The target was tubulin-specific chaperone A from Monodopsidaceae: MGSLTDQNTAGTDELLRQLKIKVGVARRLIKEAASYEKEAAAQEQKIAGMRTEGRDSYDIKKQEEVLQESYMMIPDSKSRLQAALEHLAAFLTQSRDVKEVQESDVYAEANELATQLVTADSSG

The starting nanobody, numbered sequentially along its chain, was: QVQLVETGGGLVQAGGSLRLSCAASGNIRIIRTMGWFRQAPGKQRELVAAISSGGSTNYADSVKGRFTISRDNTKGSVYLQMNSLKPEDTAVYYCAAYAEDLDGTRQLYWGRGTQVTVSS

This is the structural model for those sequences.
């Protein structure tokens, strides 16, 4: 029969592992969402440059199609980030009374990330 | 395979309102984002508004505060409420969906467009 300490340590390690995973997912999705917005802005500048250079209209139209897809990806990426932040916030609530979790560096980071959470009633 | 059908266009006086609707049908597994683009004569097609399945939105600056996009995920439908319309809003409005078909292919699908004309 395992000791109570061994079971608590294994349970705490699992909670910390899950928290680290959720934080990692959220961090990646923040970067991905920002990347789509940056890519769209860069694509707008590229197309403007192609027009000034007098580039072939067919080539410009192909680049405009890429830009249109990017515009549609921005809200998708933000929705995926929002879902990840909601899962993270729920985990923080469920684990808030576990002292080993509360005292971890990853818990502090998780709370900072959760500040980016936007409610469903927010409009853009 | 995937079809988008727009309705609700027409002629309206400046300051008026219109509500556009679009329904997606066909060989669809997931609709990730739906939205509206518009194209006025002699201009390039531009984004008006887009909305993800989770409700996140993207609006053109020129329509913020006047237009509202919404979505019914169970019907596969997207709507554009257009208020305080201006002659500059005159364009063909195209429904668009970034969707995955049953074969797993993700691409941007387009409707045929609906004319919106705003008269002074």
């Amino acid at each position: 029969m395992g000791s109570l300490t061994d079971q608590n340590t294994a349970g705490t390690d699992e909670l910390l592992r899950q928290l680290k995973i959720k934080v990692g997912v959220a961090r990646r999705l923040i970067k991905e969402a920002a990347s789509y917005e940056k890519e769209a802005a860069a694509q707008e500048q590229k197309i403007a440059g192609m027009r000034t250079e007098g580039r072939d209209s067919y080539d410009i139209k192909k680049q405009e199609e890429v830009l249109q897809e990017s515009y549609m990806m921005i809200p998708d990426s933000k929705s995926r980030l929002q879902a990840a932040l909601e899962h993270l916030a729920a985990f923080l609530t469920q684990s808030r009374d576990v002292k080993e979790v509360q005292e971890s560096d990853v818990y502090a980071e998780a709370n900072e990330l959760a500040t980016q959470l936007v409610t469903a009633d927010s409009s853009g | 395979q995937v079809q988008l059908v727009e309705t609700g266009g027409g002629l309206v006086q400046a300051g008026g309102s219109l509500r556009l609707s679009c329904a997606a049908s066909g060989n669809i597994r997931i609709i990730r984002t739906m939205g509206w683009f518009r194209q006025a004569p002699g201009k390039q097609r531009e984004l008006v508004a887009a909305i993800s399945s989770g409700g996140s939105t993207n609006y053109a600056d020129s329509v913020k505060g006047r237009f509202t996009i919404s979505r019914d995920n169970t019907k596969g439908s997207v709507y554009l409420q257009m208020n305080s319309l201006k002659p500059e809003d005159t364009a063909v409005y195209y429904c668009a969906a970034y969707a995955e078909d049953l074969d797993g292919t993700r691409q941007l699908y387009w409707g045929r467009g609906t004319q919106v004309t705003v008269s002074s």

All structures and binding outcomes here were predicted by computation, and none was measured.

## Variant 1

G54Y+Y98D was predicted to be strongly unfavorable for binding. In the parent, the best design so far, G54 in CDR2 grazed target S79, while Y98 in CDR3 lay against target M72 and M73. Aspartate may have been a poor neighbor for those nonpolar methionines, or tyrosine too large at 54, but no reliable complex emerged to distinguish these explanations.

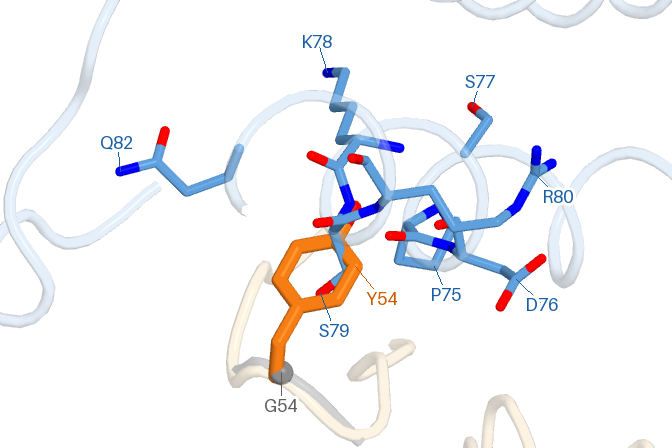
G54Y overlaid on the parent's pose near target S79, with the old side chain gray, the new one orange and target residues blue. Throughout, dashed lines are the polar contacts of just the one model drawn; only those that persist from model to model count as bonds in the text.

## Variant 2

With T33Y+N58W in place, predicted binding fell sharply. T33 in CDR1 and N58 in CDR2 had hydrogen-bonded to the target backbone at M72 and Y71, respectively. Such bonds require a close approach, which large rings could have obstructed. The variant had no convincing pose.

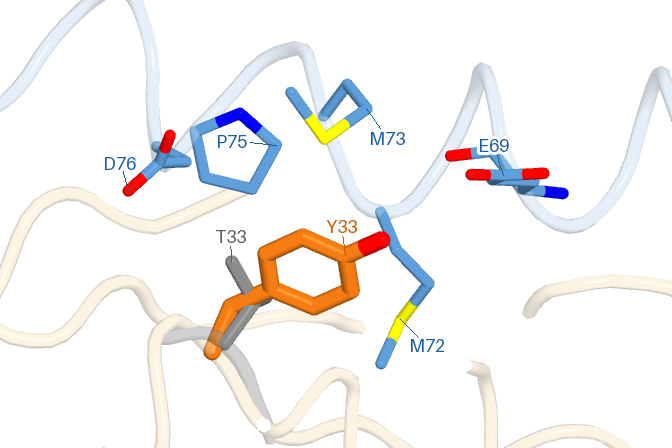
T33Y overlaid on the parent's pose near target M72 and P75.

## Variant 3

Had R32D+G54V been adopted, a weaker hold on the target would have been expected. R32 in CDR1 had formed a salt bridge with target D76, although it also sat near the like-charged target R80. Aspartate may have turned that bridge into repulsion, but the pose was uncertain, and the valine beside target S79 could also have contributed.

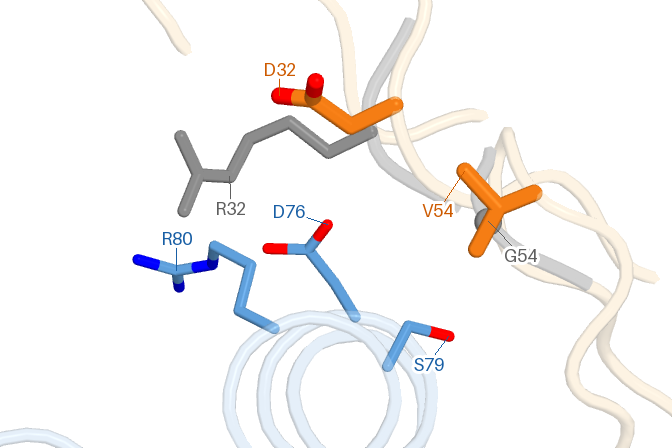
R32D+G54V with target D76, S79 and R80.

## Variant 4

R32Y+T33N seemed to diminish predicted affinity greatly. It removed the charge that paired with target D76 and the threonine that fitted against target M72. Asparagine can hydrogen-bond too, but with a different reach and no methyl group for packing. The new contacts could not be established.

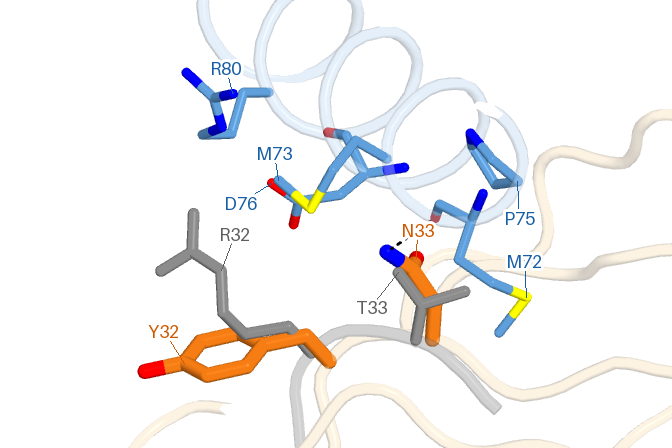
R32Y+T33N with target M72, D76 and R80.

## Variant 5

After S52R+A96S, the modelled binder held on far more loosely than the parent. S52 in CDR2 had rested on target P75 and hydrogen-bonded to target S79, whereas A96 in CDR3 only brushed target M72. Arginine plausibly overfilled the serine's space, though there was no dependable pose to confirm it.

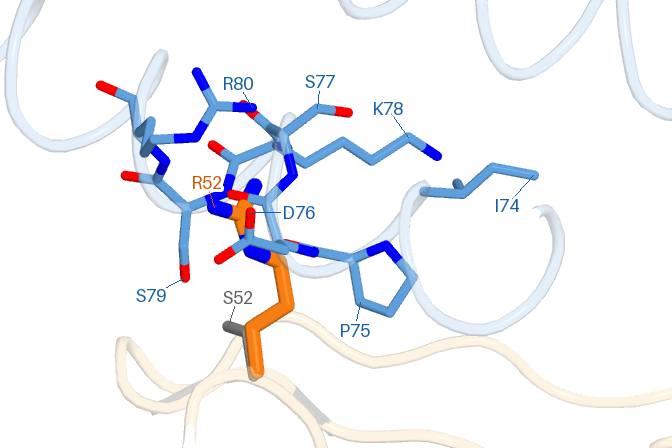
S52R overlaid on the parent's pose near target P75 and S79.

## Variant 6

T33Y+Y59Q was a weaker predicted binder than the parent. Y59 in CDR2 had made no lasting contact, so suspicion fell on replacing T33 and its bond to the backbone of target M72. Neither new side chain could be placed with confidence.

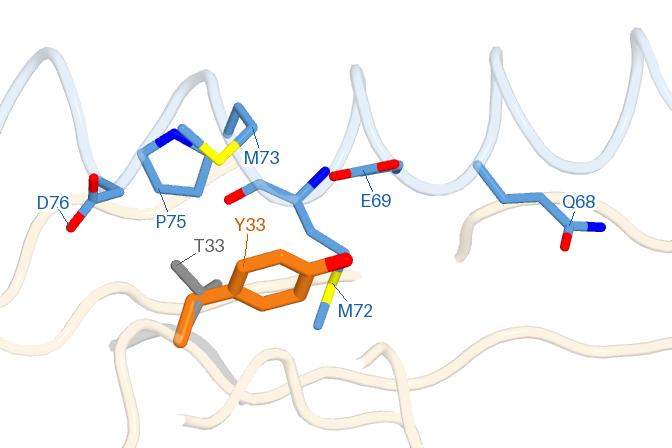
T33Y overlaid on the parent's pose near target M72, M73 and P75.

## Variant 7

A50F+S52H was computed to be highly unfavorable. A50 in CDR2 had lightly touched target M72 and P75, close to where S52 bonded to target S79. The binder found no clear position, perhaps because two rings were too bulky for this stretch of helix.

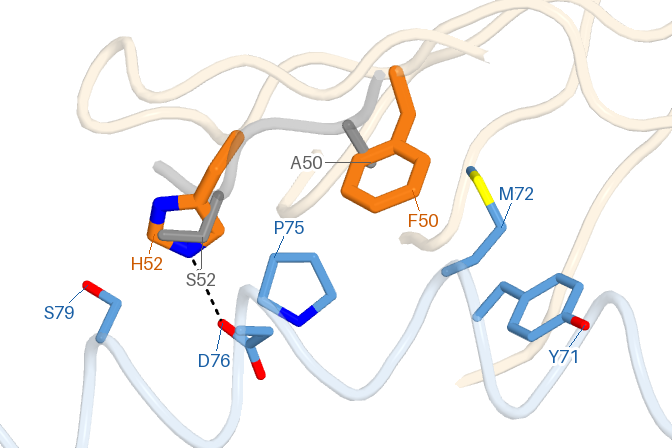
A50F+S52H with target M72, P75 and S79.

## Variant 8

With G54W+L108R in place, modelled binding dropped steeply. L108 in CDR3 had packed against target Q68 and M72. Arginine brought a charge to that packing site, and tryptophan added bulk near target S79. Either could explain why no credible complex formed.

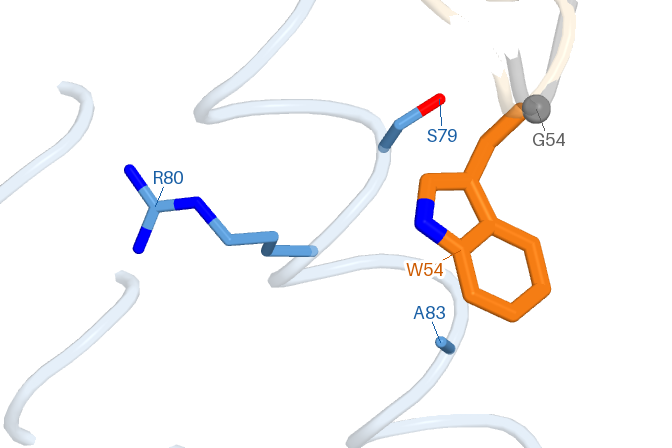
G54W overlaid on the parent's pose near target S79, R80 and A83.

## Variant 9

Adopting R32Y+S52K was predicted to leave the target much more weakly held. The parent's salt bridge to target D76 and hydrogen bond to target S79 both depended on the replaced residues. Lysine was probably too long to stand in for serine, although the new arrangement remained unresolved.

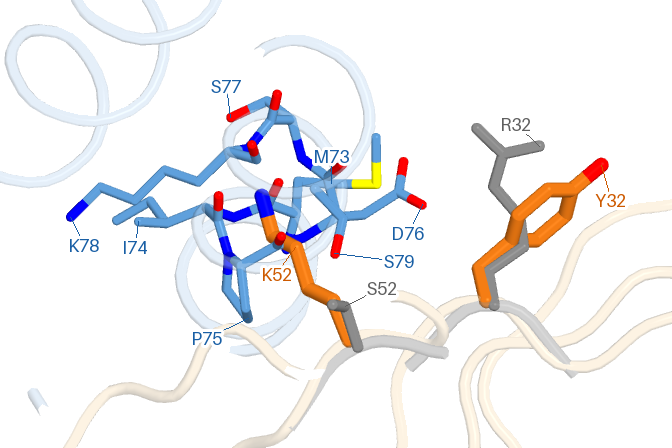
R32Y+S52K overlaid on the parent's pose near target P75, D76 and S79.

## Variant 10

G35E+S52L appeared to cut computed affinity severely. G35 in CDR1 had just reached target M72, so glutamate may have forced a charge against the methionine. Leucine also lacked the hydroxyl that had bonded to target S79. No trustworthy pose resulted.

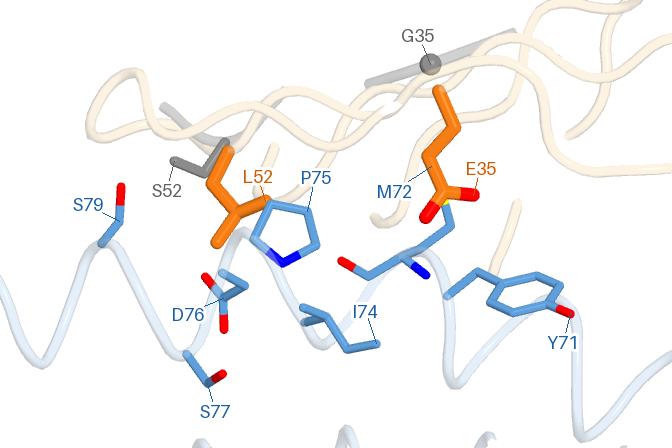
G35E+S52L overlaid on the parent's pose near target M72, P75 and S79.

## Variant 11

After M34N+A50V, the predicted hold was looser than the parent's. N34 in CDR1 skimmed target M72 as methionine had, while V50 packed more fully against target M72 and P75. Binder N58 lost its bond to the backbone of target Y71. These contacts did not clearly explain the decline; position 34 usually faces the nanobody's core, where asparagine may have fitted poorly. The starting design was still the parent.

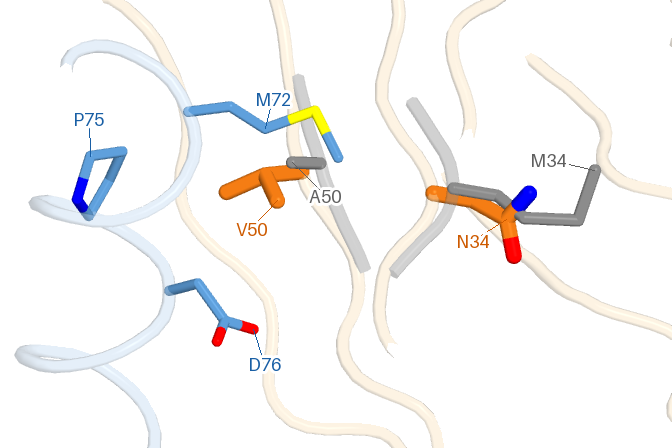
M34N+A50V near target M72 and P75, with the parent overlaid on the variant's pose.

## Variant 12

G54P+Y98Q was a far stronger predicted binder and became the parent. P54 packed against target S79, which glycine had only grazed. Q98 kept the contact with target M72 but gave up M73. Elsewhere, binder T33 gained packing on target P75, and the backbone of binder T57 bonded to target K78. Binder Q44 lost contact with target E64, and binder N58 lost its bond to target Y71.

Proline may have steadied CDR2 in a useful shape while adding a compact nonpolar surface, but neither substitution was tested alone.

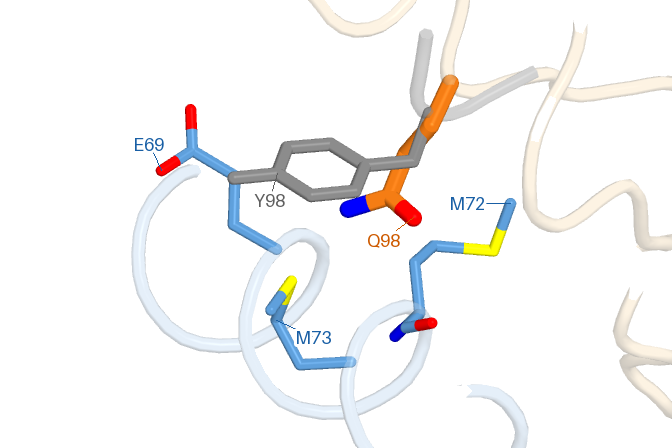
Y98Q with target E69, M72 and M73.

## Variant 13

With S56V+N58M, the target was expected to be held more tightly. In CDR2, M58 extended the asparagine's packing on target I74 and P75 to include Y71. V56 still touched target S79 but lost the serine's hydrogen bond to it and its contact with target P75. The bond from binder T57 to target K78 also disappeared. Better coverage of a hydrophobic patch plausibly outweighed these losses, and both substitutions were carried forward.

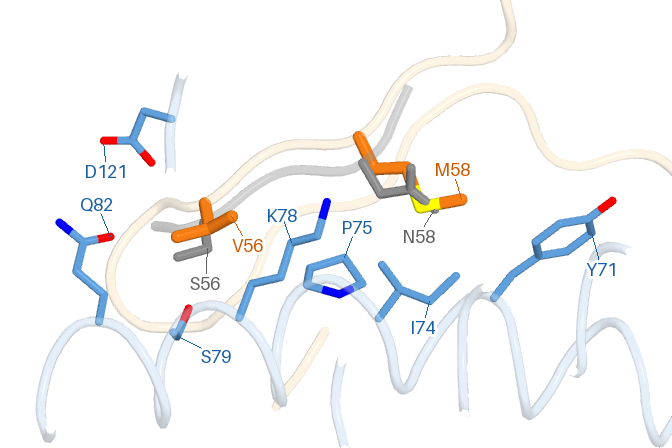
S56V+N58M with target Y71, I74, P75 and S79.

## Variant 14

V56G+Q98L seemed to leave predicted affinity about intact. L98 reached target M73 as well as M72, while G56 made only glancing contact where valine had packed on target S79. Binder R32 gained packing on target D76, and binder T33 lost it on target P75. Gains and losses may have cancelled, and the parent was kept.

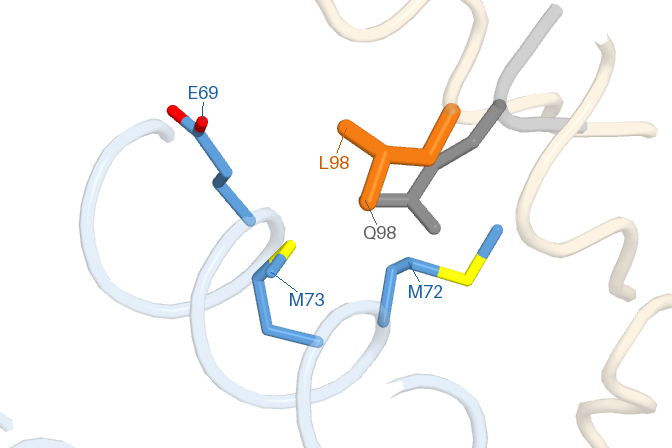
Q98L with target E69, M72 and M73.

## Variant 15

After T33K+Q98L, the computed hold was far looser than the parent's, and no reliable pose remained. Because L98 had just been tolerated alongside G56, lysine was the likelier cause. Its long, charged side chain probably could not reproduce the threonine's backbone bond to target M72 and snug fit against target P75.

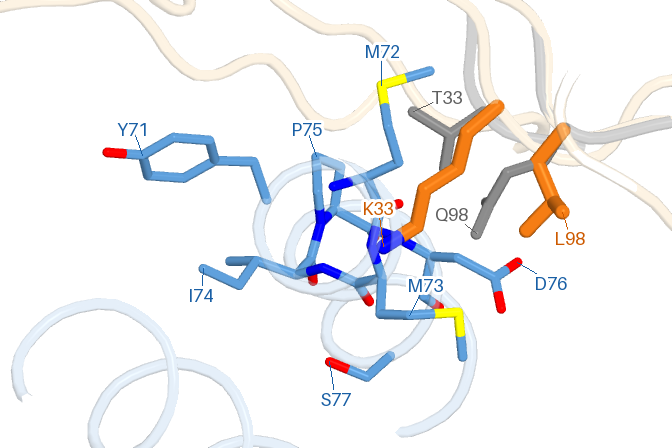
T33K+Q98L overlaid on the parent's pose near target M72, M73 and P75.

## Variant 16

Q98F+R106M was predicted to bind about as well as the parent, which was retained. F98 added target M73 to the existing M72 contact, while position 106 in CDR3 ceased to pack on that same M73. Binder R32 also settled against target D76. Coverage of the methionine had apparently passed from one binder residue to another.

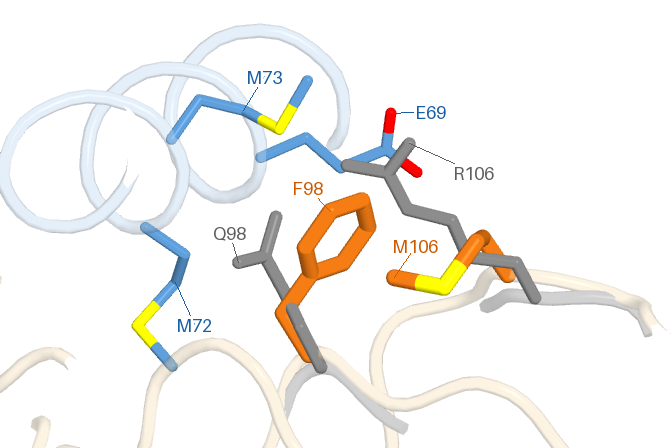
Q98F+R106M with target E69, M72 and M73.

## Variant 17

R32K+T33L was very unfavorable in the prediction. R32 had only brushed target D76 in this parent, and lysine preserved its charge. Leucine, however, was larger than threonine and had no hydroxyl to offer the backbone of target M72. That made T33L the more probable cause, though the variant could not be placed reliably.

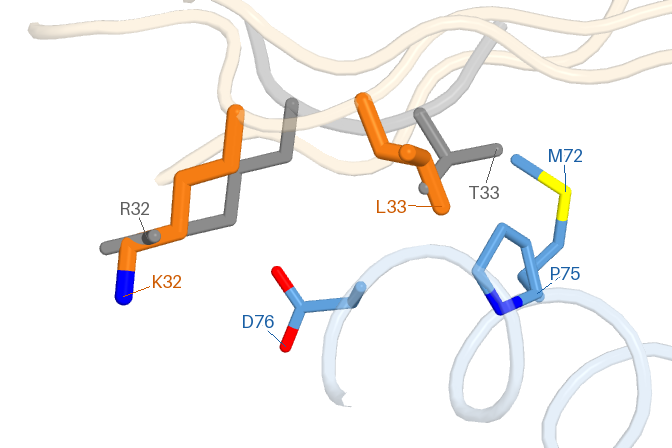
R32K+T33L with target M72, P75 and D76.

## Variant 18

With R106W+L108D in place, predicted binding fell a long way. In the parent, R106 had covered target M73, and L108 had nestled against target Q68, E69 and M72. The variant took a different pose, in which W106 had no consistent partner and D108 met target P75 and formed a salt bridge with target K78. The new bridge apparently did not make up for leaving the original arrangement.

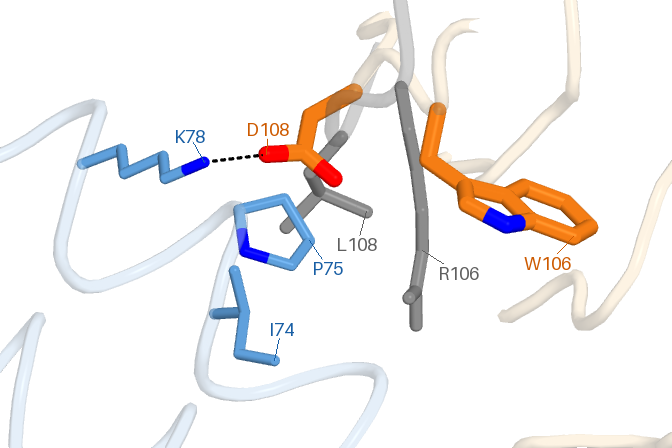
R106W+L108D near target I74, P75 and K78, with the parent overlaid on the variant's pose.

## What the predictions favored

The best design carried G54P+S56V+N58M+Y98Q: QVQLVETGGGLVQAGGSLRLSCAASGNIRIIRTMGWFRQAPGKQRELVAAISSPGVTMYADSVKGRFTISRDNTKGSVYLQMNSLKPEDTAVYYCAAQAEDLDGTRQLYWGRGTQVTVSS

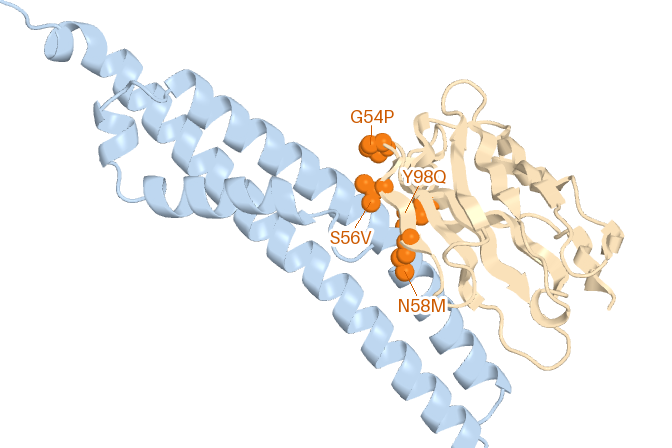
The final complex, with the target pale blue, the binder pale orange and the side chains of G54P+S56V+N58M+Y98Q as orange spheres.

This design was predicted to bind far better than the start, with moderate confidence in its interface. It covered a helical surface centered on target Y71, M72 and P75. Substitutions always came in pairs, so preferences at single positions remained inferences.

The predictions favored small hydroxyl-bearing residues at binder positions 33 and 52, with threonine bonding to the backbone of target M72 and serine to target S79. Every variant that replaced either fared worse. Nearby, they favored nonpolar packing, with compact P54 and V56 against target S79 and flexible M58 across target Y71, I74 and P75. Binder L108 and the framework residues F37, L47 and W110 supplied further packing around target Q68, Y71 and M72, while binder Q44 hydrogen-bonded to target R51. Binder position 98 was more permissive, accommodating glutamine, leucine or phenylalanine against target M72.

The designs to avoid, by these predictions, were those with large rings at binder positions 50 or 54, longer side chains at 33 or 52, or new charges at 35, 98 or 108, beside the target's methionines.